Minibinder mutations against a Pyricularia oryzae lipid transfer protein

A tryptophan near the end of the target chain offered a broad aromatic surface at the binding site. The target was the phosphatidylglycerol/phosphatidylinositol transfer protein of Pyricularia oryzae, and the binder was a three-helix protein of 67 residues. All structures and outcomes here were predicted by a structural model and remain plausible but unverified.

Target sequence: DHKIPGESPLKLCDGDHKDDILKITKVDLSPNPPKAGESLVIKASGDVTQKIEEGAYINLSVKYGLIRLINTKADLCEQIKNVDLECPIDEGKLDIVKSVDLPNEIPPGKYTVFADVYTKDNKKISCLTAEVRFERNSIATPWGDL

Starting binder: SSLSEEEEALFRMFASAKGFGLWEFPDFRRQRIAFLERQLRRHREEGLEMTPEQVRKMERMLRELQQ

Structure prediction before any mutation:
């Protein structure tokens, strides 16, 4: 894994990144690490070496501890709407600034995210991994209130 | 034996799964169902200690997910 410049837990996956369509140059999270119940500001920059079209996909894995919560193929062009982007993404410089509100009810512990991203023609866009730990922030909800 | 701390935390996430958009992933729904069925089976057949309240909450959630 290769560290991505900036204040974040993001890394490039193992392997060769020479031909990646998206070359991420910096990612800053504020706060870093992210905290449950707080706004998270995401600032990211990179260079897109060719237009990214509808049909691009993400092989997405999310684990909580050892438990795999999500292991699926997701539509990239739908997911990037969450950061105010839409396809097609034109060649050139790409900058993102987005604020998201994290819910209070994020269980404490280690989360592992893996995202392997491709065009509809199976060309590599990027591959990212991250480990994020959320701390216990309050008294756990009693079983009676669930 | 009883539910581990990790298992309790995971149940709490499944019970209050707001934010992150996790509900939109079919894998997540399957994981919630599989988790509940496993713990209830362990309780019935393998000696996993759960309080009646824990059992009722898990059974309720399972019914809701299967609607």

At the start, binder L3, E8, F11, E53, Q54, K57 and M58 surrounded target W143. The first helix also ran past target P103, E105 and P107, while binder F25, D27, F28 and Q31 lay along the target strand from R68 to T72. Each design was made from, and compared with, the best one so far, called the reference.

The design with S to V at position 16 and F to L at position 20 was predicted to be a weaker binder than the starting reference. Binder S16 had rested against target E105, and F20 against target L102, P103 and I106. The mutant could not be placed reliably. Leucine may have covered that hydrophobic patch less fully than the ring.

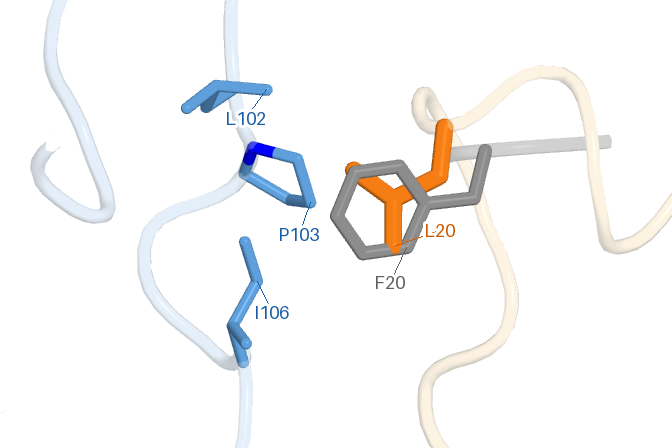
F to L at position 20 beside target L102, P103 and I106, with the old side chain gray, the new one orange and the target's residues blue. In every panel, a dashed line is a polar contact in that particular model; the text follows the consensus of the predictions, so the two can differ.

Together, M to I at position 13, A to G at position 17 and G to K at position 19 made the binder stickier in the model, and this design became the reference. On the first helix, I13 kept methionine's contacts with target L69 and P107 and added Y64 and Y111. Binder K19 formed a new salt bridge with target E105, while position 17 had no lasting contact either way. Fuller packing and charge pairing may both have helped.

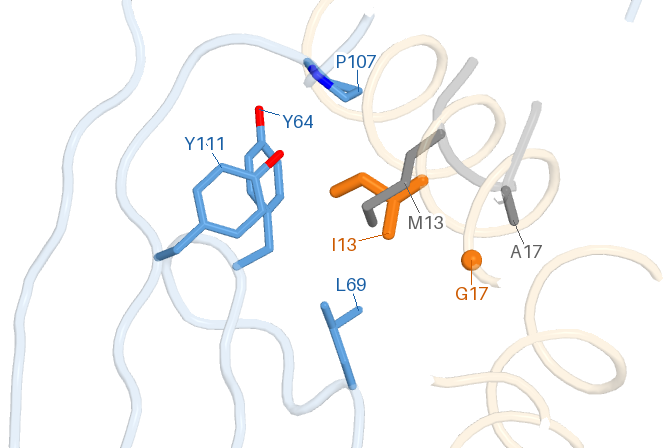
M to I at position 13 and A to G at position 17, with target Y64, L69, P107 and Y111.

With E to L at position 8, I to M at position 13 and K to A at position 57, predicted binding underperformed the reference. Binder E8 had hydrogen bonded to target W143, and K57 had lain against that ring while bonding to the backbone of target G144 and L146. No dependable structure emerged, but leucine and alanine side chains cannot make such bonds, and methionine had earlier reached less of the target than isoleucine.

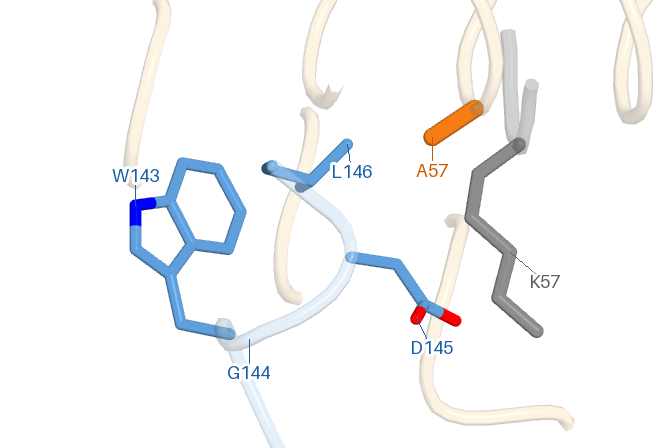
K to A at position 57, with target W143, G144, D145 and L146.

Introducing R to Q at position 12 gave looser predicted binding. Binder R12 had paired with target E105, hydrogen bonded to the backbone of target T141 and touched L146. The mutant's placement was uncertain, but a shorter, neutral side chain probably could not serve all those partners.

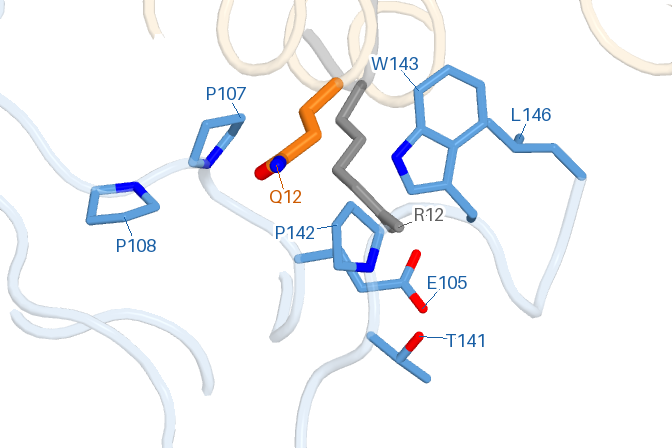
R to Q at position 12, with target E105, T141, W143 and L146.

For A to Q at position 9, E to Q at position 24 and D to H at position 27, the computed verdict was worsened binding. Binder Q9 added contacts with target P107 and P108, but loop position 24 lost its hydrogen bond to target Q79. On the second helix, H27 bonded to the target backbone at R68 instead of N71 and T72. Binder E5 also lost its salt bridge with target R136, and the losses apparently outweighed the gains.

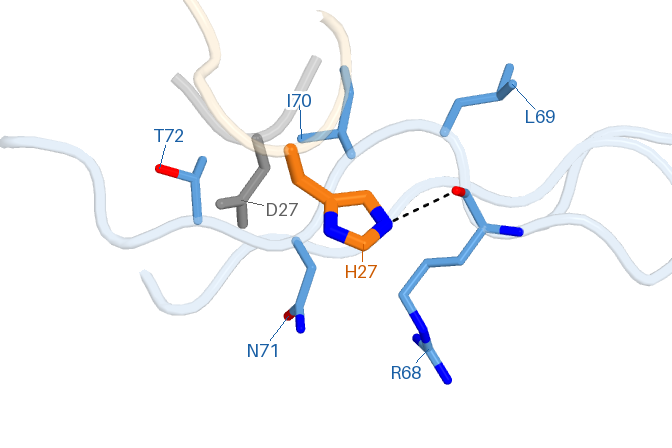
D to H at position 27, with target R68 through T72.

The design with A to I at position 9, I to V at position 13 and F to T at position 25 was expected to bind far less avidly than the reference. Binder A9 and I13 had both met target Y64, and F25 had reached from a loop to target L60, I70 and T72. With no trustworthy structure, crowding at position 9 and thinner packing at the other two were only possible explanations.

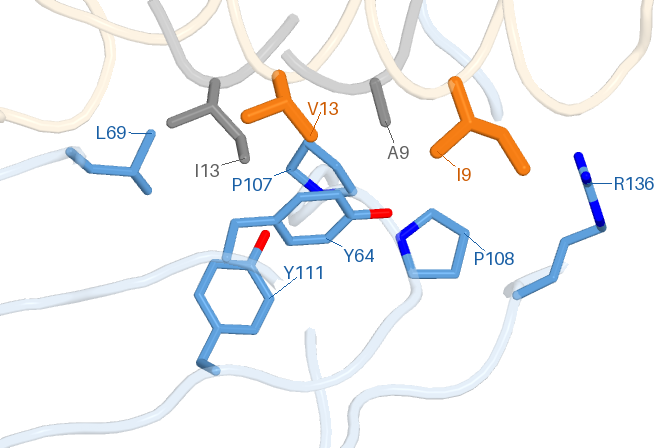
A to I at position 9 and I to V at position 13, with target Y64, L69, P107 and Y111.

On its own, S to V at position 16 yielded a stronger predicted binder and was carried forward. In the reference, binder S16 no longer held a steady contact, whereas valine packed against target E105 and I106, probably helped by its nonpolar branches. This pointed to L20 as the liability in the earlier pairing, although the surrounding sequence had since changed.

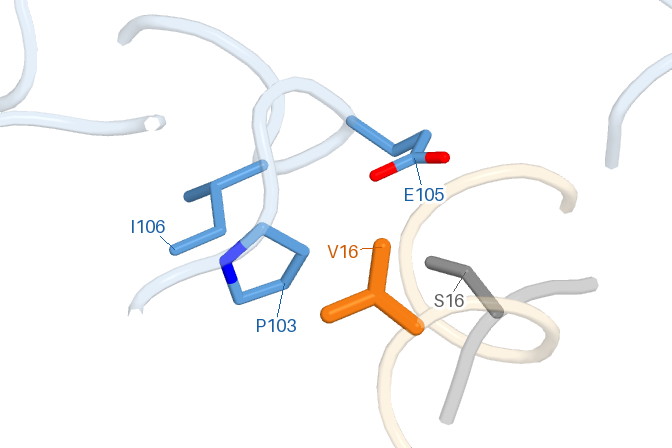
S to V at position 16, with target P103, E105 and I106.

Combining G to A at position 17, D to E at position 27 and Q to F at position 31 left the binder less sticky in the model. Binder A17 stayed out of steady contact, and E27 traded a backbone bond at target N71 for a bond to T72. Binder F31 touched target I67 but gave up glutamine's bonds to the backbone of target R68 and L69, suggesting that this strand preferred polar partners.

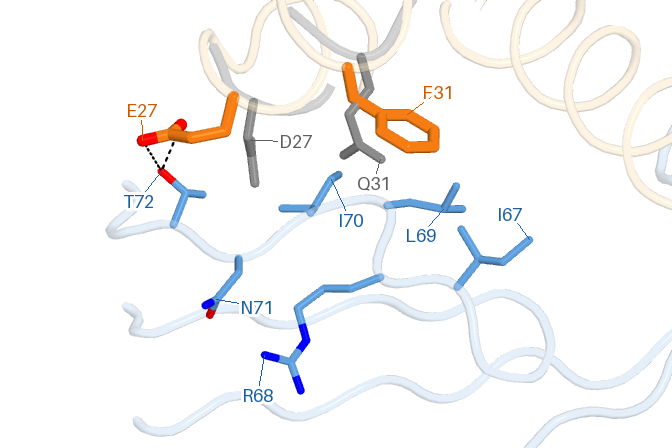
D to E at position 27 and Q to F at position 31, with target I67 through T72.

With A to V at position 15, predicted binding outperformed the reference, and the mutation was kept. Alanine had made no consistent contact from the first helix, while valine reached target L146. The added hydrophobic packing was the likely benefit, even though binder V16 slipped off target I106.

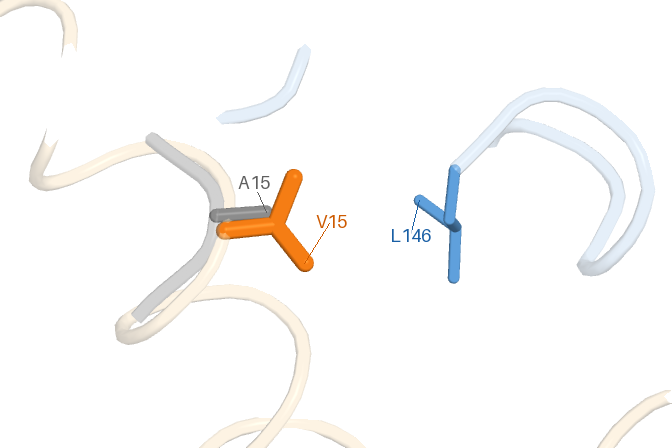
A to V at position 15, with target L146.

Introducing E to Y at position 53 and Q to I at position 54 gave far looser predicted binding. Both third-helix positions still touched target W143, but the backbone hydrogen bond from position 53 moved from target G144 to W143. Binder L3 lost target W143 and binder F11 lost target L146, so the new side chains may have disturbed the fit around the tryptophan.

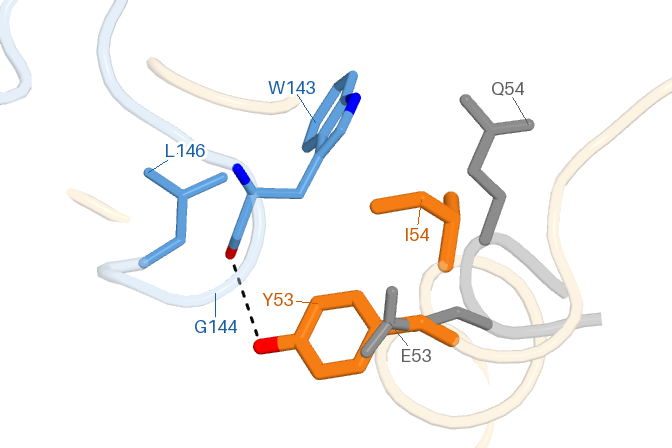
E to Y at position 53 and Q to I at position 54, with target W143, G144 and L146.

For F to L at position 11 and D to E at position 27, the computed verdict was greatly worsened binding. Binder F11 had spanned target W143 and L146, but leucine reached only W143, and binder E53 stopped packing against target W143 and G144. Binder E27 retained the backbone bond to target N71. Losing the ring seemed the likelier cause, though neither mutation was tested alone.

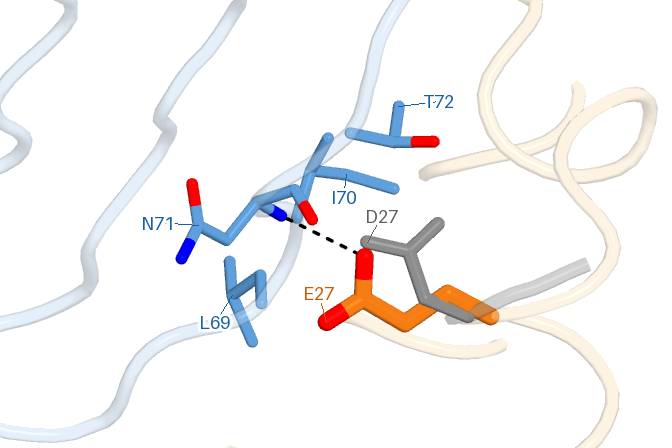
D to E at position 27, with target L69 through T72.

The design with R to Q at position 12, K to G at position 19 and Q to F at position 31 was expected to bind much less avidly than the reference. It removed side chains that had bonded to the target backbone at T141 and R68 and paired with target E105. The model settled on no convincing arrangement, plausibly because these polar anchors went together.

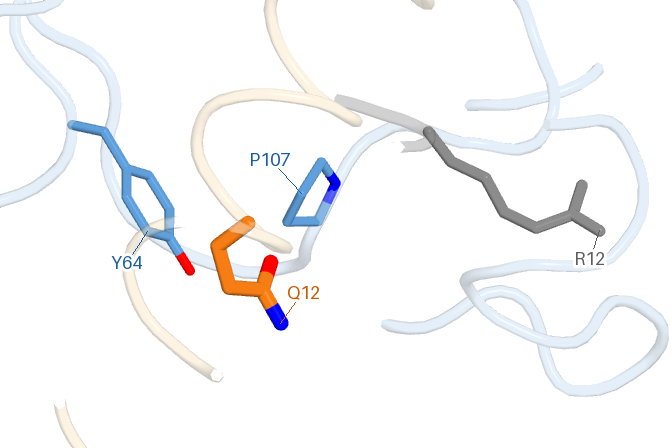
R to Q at position 12, with the old binder laid onto the new pose, near target Y64 and P107.

The design with I to F at position 13 and F to T at position 25 was a far weaker predicted binder than the reference. Binder F13 kept target L69 and P107 but lost Y64 and Y111, suggesting that shape mattered more than size there. Binder T25, small and polar, kept none of the ring's contacts with target L60, I70 and T72.

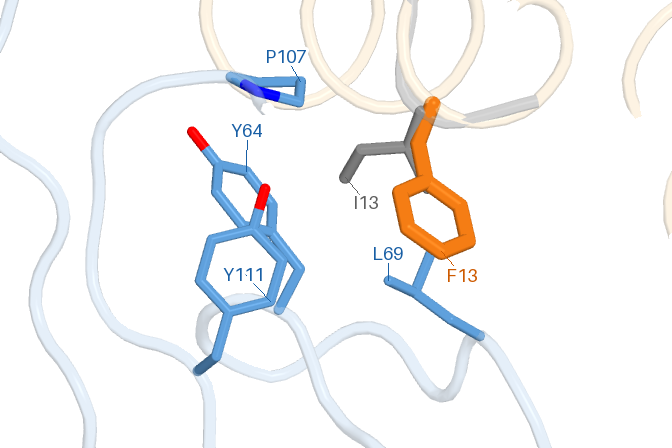
I to F at position 13, with target Y64, L69, P107 and Y111.

Together, F to L at position 11, F to N at position 25 and D to L at position 27 made the binder far less sticky in the model. Binder L11 again missed target L146, and N25 only grazed the target strand. Binder L27 lay along target R68 through N71 without aspartate's backbone bond, and this new packing apparently could not offset the losses.

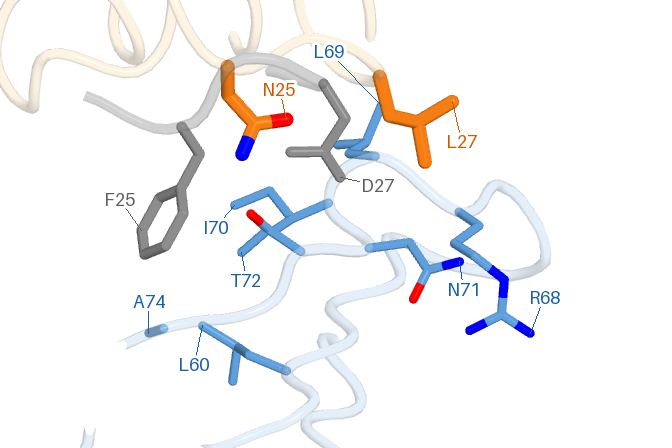
F to N at position 25 and D to L at position 27, with target L60, R68 through T72 and A74.

With Q to R at position 31 and Q to M at position 39, predicted binding slightly outperformed the reference, and both mutations were kept. Binder Q31 had bonded to the backbone of target R68, whereas arginine bonded to and packed against both target R68 and L69. Its positive charge sat near that of R68, which may have limited the gain, and binder V15 lost target L146. Position 39 made no stable contact before or after.

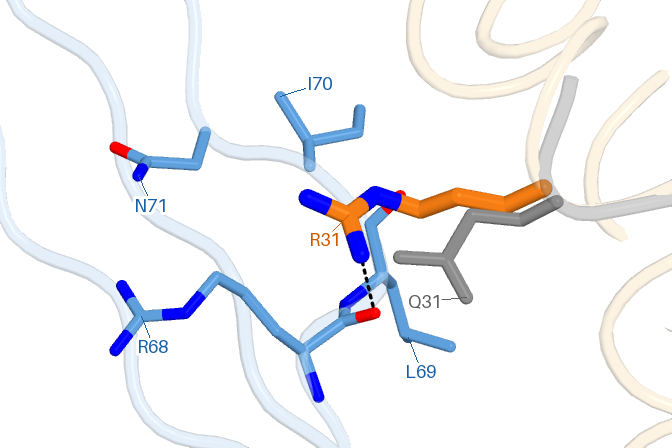
Q to R at position 31, with target R68 through N71.

Introducing E to I at position 53 left predicted binding about steady, and the reference stood. Isoleucine stayed against target W143 but lost glutamate's packing and backbone bond at target G144. New contacts elsewhere, including binder K57 against target L146, may have compensated.

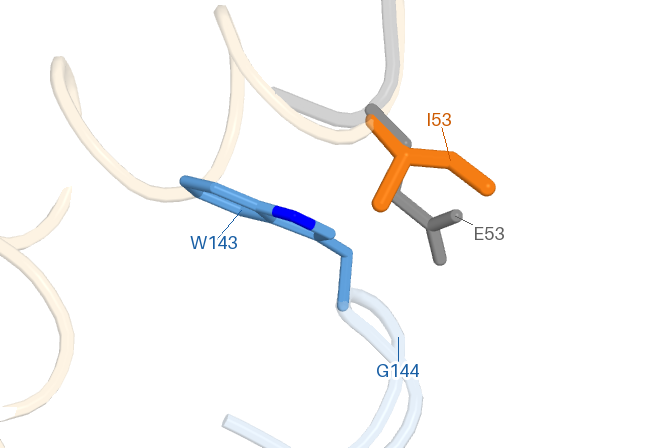
E to I at position 53, with target W143 and G144.

For R to L at position 12, the computed verdict was worsened binding. Leucine touched target P107 and L146 but could not bond to the backbone of target T141. Binder E8 also lost target W143, and binder F11 lost target L146. Taken with the glutamine result, this suggested a need for arginine's long reach and charged, hydrogen-bonding tip.

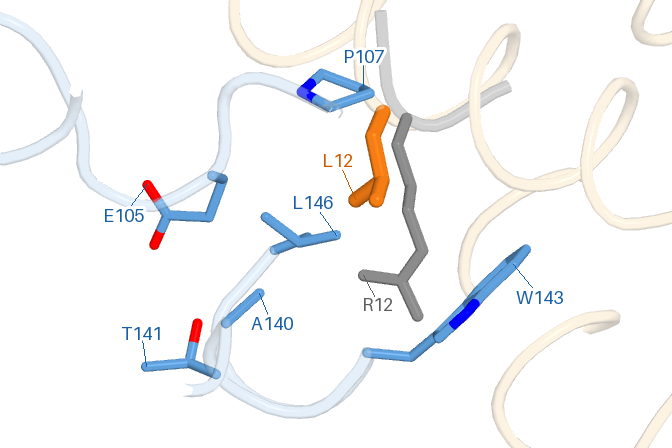
R to L at position 12, with target P107, T141, W143 and L146.

The best design overall was the one that added R31 and M39 to the earlier I13, V15, V16, G17 and K19. It was predicted to bind far better than the start, with a confidently modelled interface.

Final binder: SSLSEEEEALFRIFVVGKKFGLWEFPDFRRRRIAFLERMLRRHREEGLEMTPEQVRKMERMLRELQQ

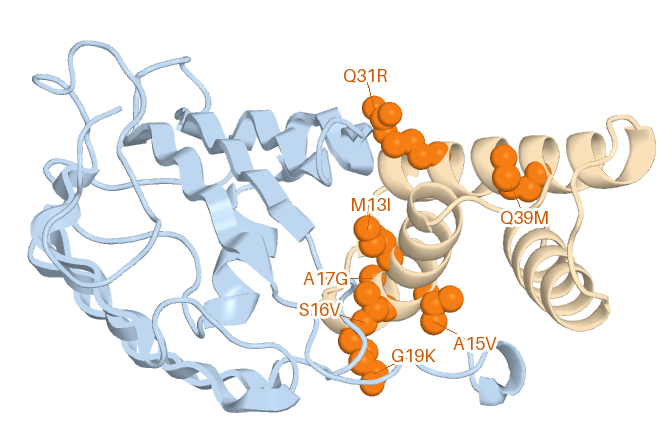
The final complex, with the target pale blue, the binder pale orange and side chains that differ from the start as orange spheres.

Around target W143 and L146, the predictions favored an aromatic ring at binder position 11 and arginine at position 12, with E8 and K57 supplying hydrogen bonds. Position 53 tolerated isoleucine. Along the rest of the first helix, they favored compact branched side chains at positions 13, 15 and 16, lysine at 19 opposite target E105, and phenylalanine at 20. Against the target strand, they favored phenylalanine at binder position 25 and side chains that bond to the backbone, D27 and R31.

The preferences at binder positions 12, 15 and 16 rested on single mutations, while the others came from combined changes and were less certain. The predictions argued against replacing R12, shrinking the phenylalanines at 11, 20 and 25, placing tyrosine and isoleucine together at 53 and 54, and exchanging the polar side chains at 27 and 31 for hydrophobic ones.